How does a small helical protein grip a surface that is largely polar? The site on this target, a putative Se/S carrier protein-like domain-containing protein from Bacillota, spans a helix and the neighbouring strands, where small nonpolar side chains lie among glutamines and arginines. Polar groups already have good partners in water, so a binder that covers them must offer something in return.

Target sequence: MEEYLITARSVTHAQRMAQALERRGLHTVVARAPMGLTGKGCGYVLRLRGREKAAAAWGLLREMGFSPAQVFQRWDDGYSEVEL

Starting minibinder, 66 residues: NLNLSPEERIAAWYLRNLQPVIEDAGMSPKEYVRAILEHDPDADEEDKKMYQAVLKYIDKIKEFNQ

Co-folded model of the target and the binder:
């Protein structure tokens, strides 16, 4: 089951999104963004497992008015930005 | 968790969800949450209430989880 990373600009924005998703039954984990994910220094991600869960989370966050910038799919040795 | 109040359960969820970033920062949970509360410009009034609740109950949450 593939892992997906939804970016957040700060730990507080990540926590807001995670809480909103939790209230809708979508469990996620807040973590520091992997080095080099966005070409910038620090950042945060919500980690989700499975494409359907990630697509649901991405759609719900946007509907609720959050503005997550990007979503990535995690591979064994890297990441690729995806459209969900 | 029947032994935690609704407010304490929310705080426990908040702390648990932060565990990976706290571990990565190399700080104690108290230190990390205080740093966010004092220094995160993105935290609004609702966010601050949640972080304050974490600090208020953190010792009880940690003891309960042992």
């Amino acid at each position: 089951m593939e892992e997906y990373l939804i970016t957040a600009r700060s730990v507080t924005h990540a926590q807001r999104m995670a809480q909103a998703l939790e209230r809708r039954g979508l469990h996620t984990v807040v973590a520091r963004a992997p080095m080099g994910l966005t070409g910038k220094g620090c950042g945060y991600v919500l980690r989700l497992r499975g494409r359907e869960k990630a697509a649901a989370a991405w759609g719900l966050l946007r509907e609720m008015g959050f503005s997550p910038a990007q979503v990535f799919q995690r591979w064994d040795d890297g990441y690729s930005e995806v459209e969900l | 968790n029947l032994n935690l109040s609704p407010e304490e359960r929310i705080a426990a969820w908040y702390l648990r969800n932060l565990q990976p970033v706290i571990e990565d920062a190399g700080m104690s949970p108290k230190e990390y949450v205080r740093a966010i509360l004092e220094h995160d410009p993105d935290a609004d009034e609702e966010d601050k209430k949640m972080y304050q609740a974490v600090l208020k109950y953190i010792d009880k949450i940690k003891e309960f989880n042992q």

At the start, the binder's first helix lies across the target's helix and strands, while an acidic loop and the binder's third helix meet the region around target T12 and R16. All structures and effects here are computed, with each outcome decided by a prediction of the interface rather than by an experiment. Each mutant is compared with the parent sequence, meaning the best design so far.

Q: What does I10E, in the binder's first helix, do?

A: It is predicted to boost binding. The isoleucine only grazes target Q19, whereas glutamate hydrogen-bonds to Q19 and forms a salt bridge with target R23. A carboxylate probably suits these polar neighbours better than a hydrocarbon does. I10E is carried forward.

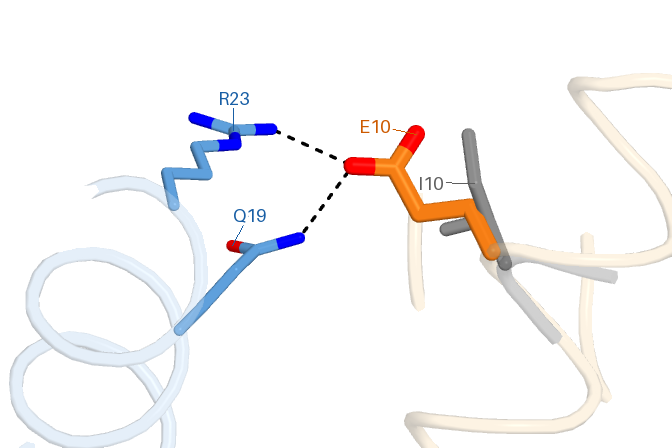
I10E beside target Q19 and R23, with the old side chain gray, the new one orange and target residues blue. These views use one predicted model apiece and draw its polar contacts as dashes; only those that persist from model to model count as bonds in the text.

Q: One turn along the helix, what comes of Y14W?

A: This mutant is expected to be a stronger binder. Both residues make a backbone hydrogen bond with target Q15 and lie against Q15 and Q19, but tryptophan also reaches target R16. Its broader ring plausibly covers more of these long side chains. Y14W joins the parent sequence.

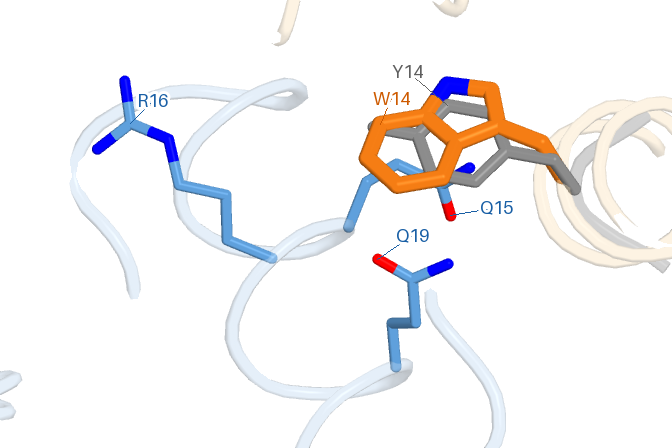
Y14W with target Q15, R16 and Q19.

Q: How does N17G, also in the first helix, fare?

A: It is predicted to diminish binding. Asparagine's hydrogen bond and packing with target Q15 give way to faint contacts. Although binder P20 gains packing against target V29, binder E10, W13 and D24 each lose an interaction. Glycine may both leave a gap and loosen the helix. N17 stays.

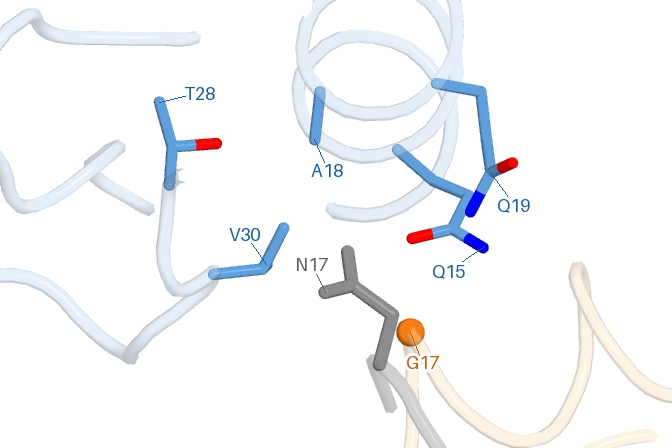
N17G among target Q15, A18, Q19, T28 and V30.

Q: And L18F, at the next position?

A: The mutation is predicted to be deleterious. Leucine rests against target Q15, and phenylalanine adds target V11, A14 and V30. Binder W13 and N17 find new hydrogen bonds, but binder W14 and N17 lose theirs to Q15. The ring may shift the helix at a cost its extra contacts cannot repay. L18 is retained.

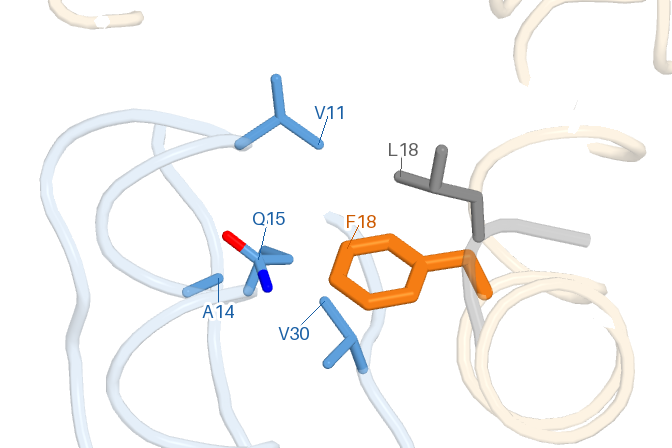
L18F with target V11, A14, Q15 and V30.

Q: What happens with P20E, further along the same helix?

A: The change is predicted to be beneficial. Proline merely brushes target V29 and V30, while glutamate packs against target A31 and pairs with target R47. Either the new contacts or the removal of proline, which interrupts helical hydrogen bonding, could be responsible. P20E enters the parent sequence.

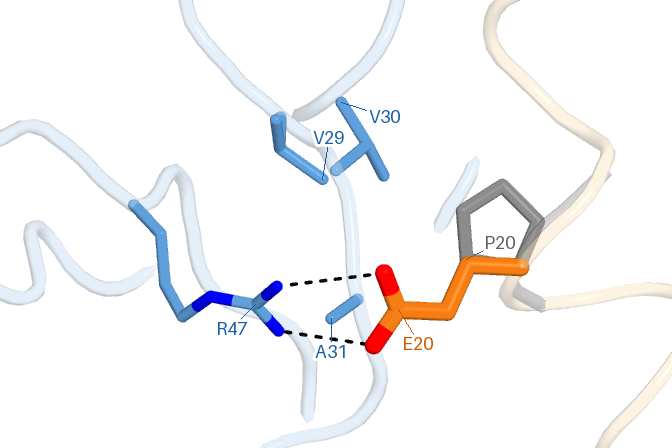
P20E near target V29, V30, A31 and R47.

Q: With E20 in the binder, what does N17G do now?

A: Again the mutant is expected to be a weaker binder, and it is dropped. The hydrogen bond to target Q15 disappears, binder W13 loses its packing with target A18 and Q19, and binder V21 leaves target V11. The asparagine seems to matter in both backgrounds.

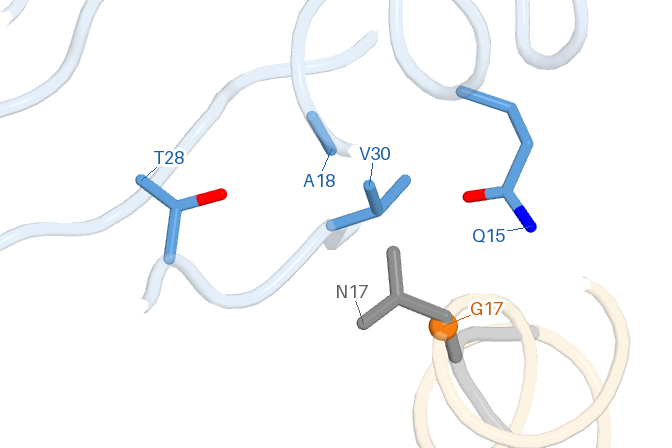
N17G with target Q15, A18, T28 and V30.

Q: What about N17D, which exchanges the amide for a carboxylate?

A: It is predicted to diminish binding sharply. Aspartate loses the hydrogen bond to target Q15 and brings a negative charge near target E22, a repulsion that may explain the size of the penalty. Binder W13 and V21 also lose some packing. New contacts, including a backbone hydrogen bond with target V30 and a salt bridge from binder R16 to target E22, do not compensate. The parent sequence stands.

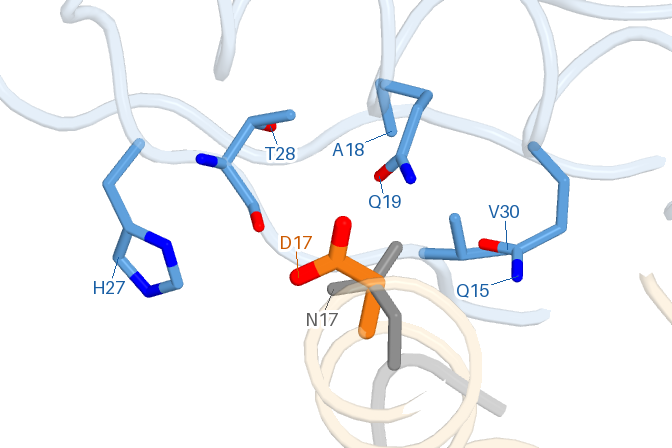
N17D among target Q15, A18, Q19, H27, T28 and V30.

Q: Turning to the binder's acidic loop, what is the effect of D42A?

A: It is predicted to be neutral. Alanine gives up a hydrogen bond to target S10 and packing with target S10 and H13, but keeps the backbone hydrogen bond with target R16, against which binder W14 gains packing. The aspartate's contacts appear dispensable or offset. The mutation is not adopted.

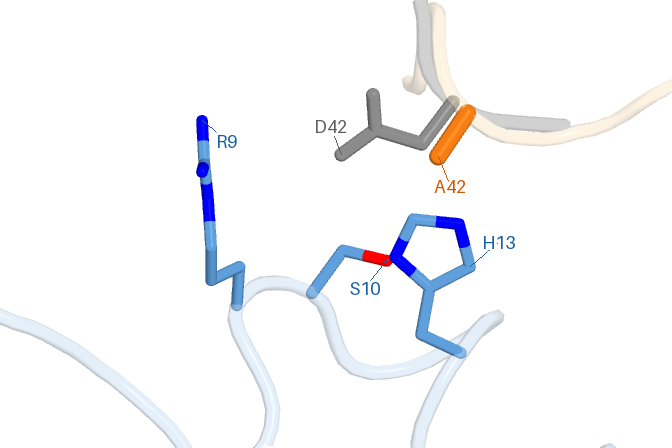
D42A beside target R9, S10 and H13.

Q: How does the binder's third helix take E45P?

A: Predicted binding is about the same, and E45 remains. Neither residue has a lasting contact with the target. Proline is often tolerated at the start of a helix, which may be why it costs nothing evident here.

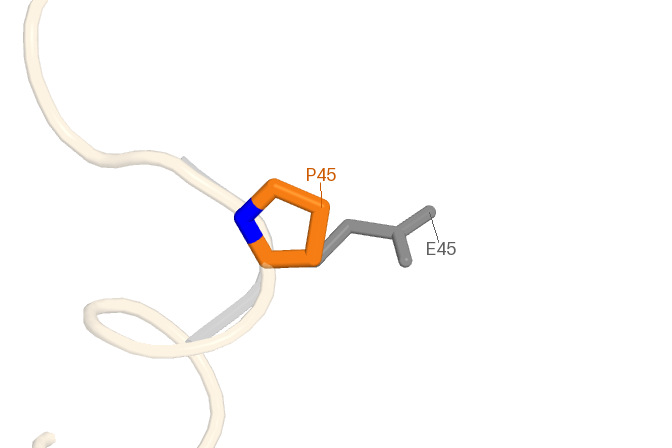
E45P, with no target residue close enough to draw.

Q: In that same helix, what follows from D47E?

A: This mutant is expected to bind about as well as the parent sequence, which keeps D47. Either acid lies against target T12 and R16 and forms a salt bridge with R16, so the extra length seems to matter little, even though binder D42 loses its backbone hydrogen bond with that arginine.

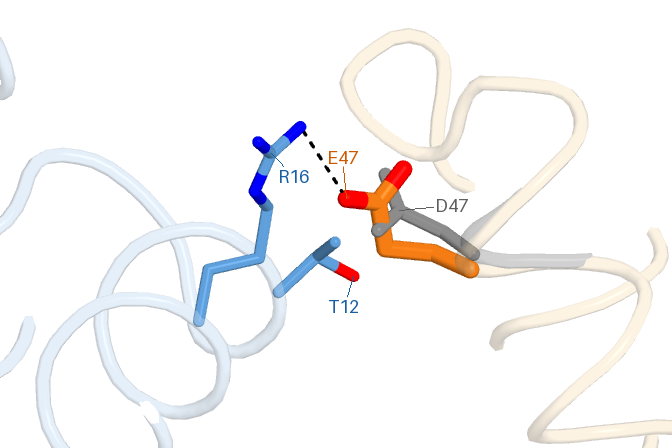
D47E with target T12 and R16.

Q: And the same exchange in the loop, D44E?

A: It too is predicted to be neutral. Aspartate forms a salt bridge with target R16, while glutamate hardly meets it. Perhaps this bridge adds little because binder D47 already pairs with the same arginine. D44 stays.

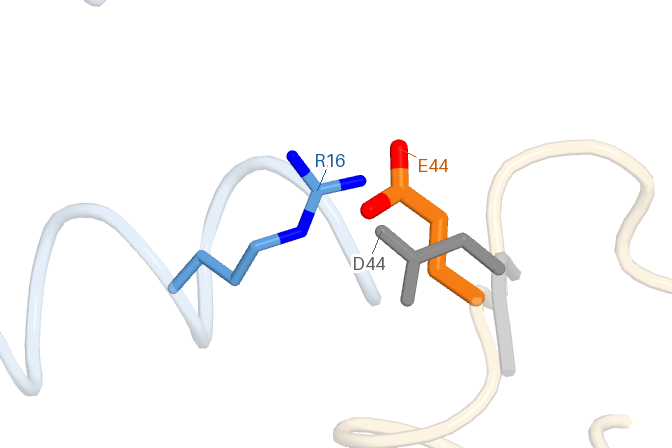
D44E next to target R16.

Q: Back in the first helix, what does the reversal E10I do?

A: It is predicted to be deleterious. The hydrogen bond to target Q19 and the salt bridge with target R23 vanish, leaving a glancing contact with Q19. This supports the inference that these polar interactions are useful, and E10 is kept.

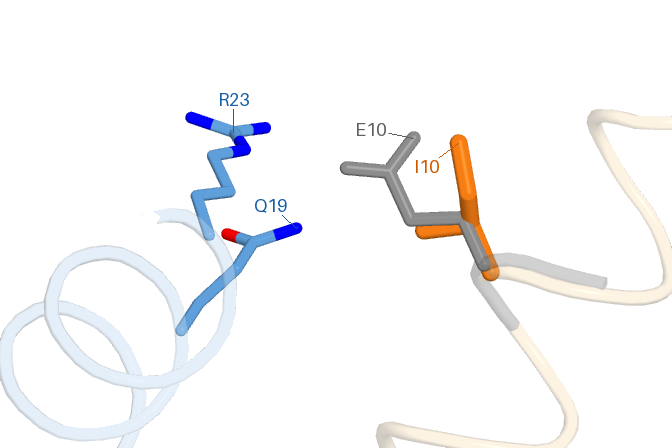
E10I with target Q19 and R23.

Q: What comes of A43Q, in the binder's loop?

A: Binding is predicted to be essentially unchanged. Alanine skims target T12, and glutamine skims both T12 and R16 without forming a steady hydrogen bond. Being near polar groups is apparently not enough. The parent sequence keeps A43.

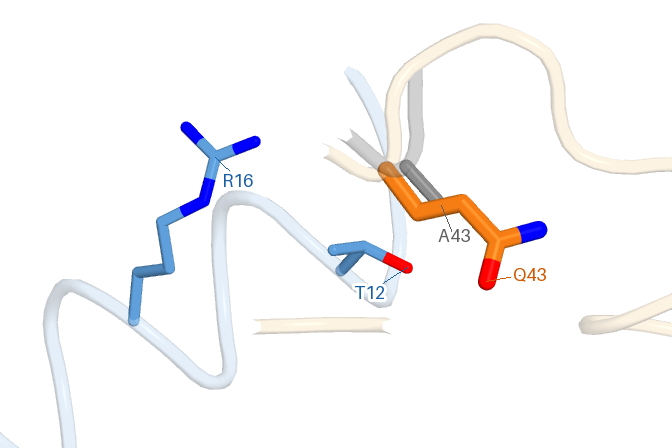
A43Q near target T12 and R16.

Q: What about S5T, in the loop before the first helix?

A: No real change in binding is expected. Neither serine nor threonine holds a contact with the target, so the added methyl group presumably has nothing to act on. S5 remains.

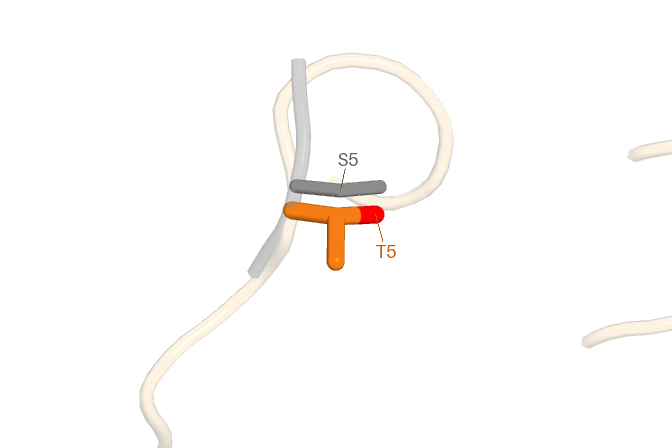
S5T, with no target residue near enough to show.

Q: How does N17T, in the first helix, compare?

A: The mutant is expected to be a weaker binder and is set aside. Threonine still hydrogen-bonds to target Q15, so that bond alone cannot explain the preference for asparagine. Binder V21 loses its packing with target V11, suggesting that the branched side chain alters how the helix sits.

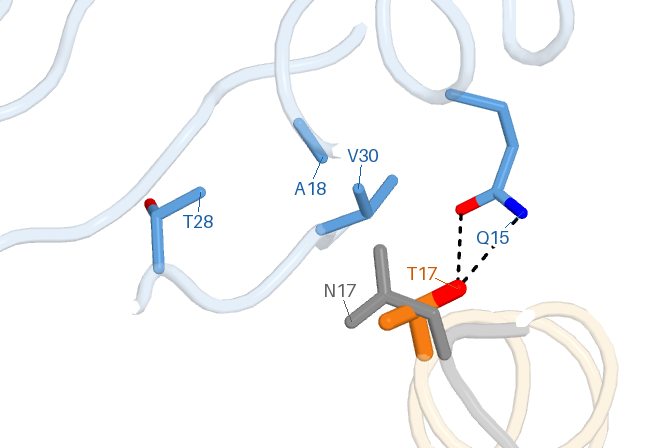
N17T among target Q15, A18, T28 and V30.

Q: What does E20L, one turn further on, do?

A: It is predicted to be neutral, and E20 stays. Leucine trades the contact with target A31 and the salt bridge with target R47 for packing against target V29. Since such different side chains fare alike, the earlier gain may owe more to replacing proline with a helix-friendly residue that reaches the strand than to charge.

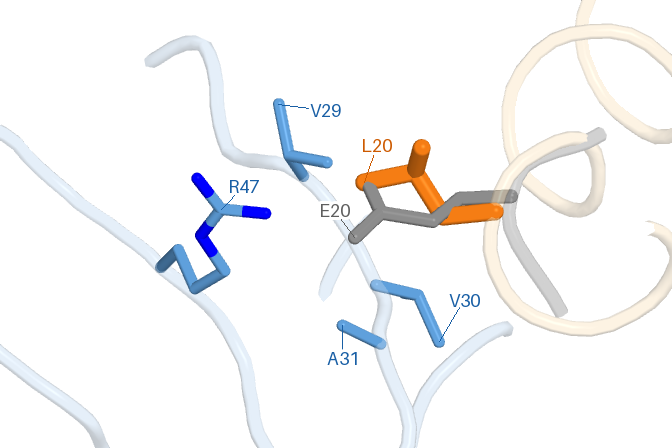
E20L with target V29, V30, A31 and R47.

The best design carries I10E/Y14W/P20E. Its interface is modelled with confidence, and it is expected to be a much stronger binder than the starting design.

Final sequence: NLNLSPEEREAAWWLRNLQEVIEDAGMSPKEYVRAILEHDPDADEEDKKMYQAVLKYIDKIKEFNQ

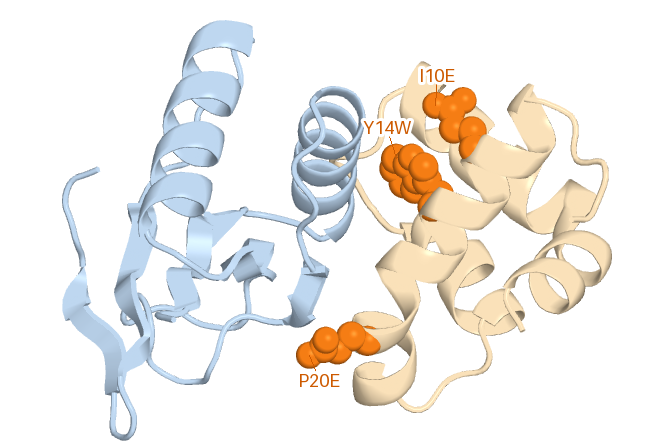
The whole final complex, with the target pale blue, the binder pale orange and the side chains changed by I10E/Y14W/P20E as orange spheres.

What, then, does this target want? The predictions favor a binder whose first helix is closely fitted around target Q15 and Q19. They prefer glutamate to isoleucine at binder position 10, facing target Q19 and R23, and tryptophan to tyrosine at 14. Against target Q15 they prefer asparagine at 17 and leucine at 18, while at 20 glutamate and leucine serve about equally. Binder W13, V21 and D24 complete this face in the model, although none is tested by mutation.

Around target T12 and R16, the binder offers acidic and hydrogen-bonding side chains, and the single changes tried there are predicted to matter little. The predictions argue against proline at binder position 20, phenylalanine at 18, and glycine or threonine at 17. Above all they disfavor aspartate at 17, which places a negative charge close to target E22.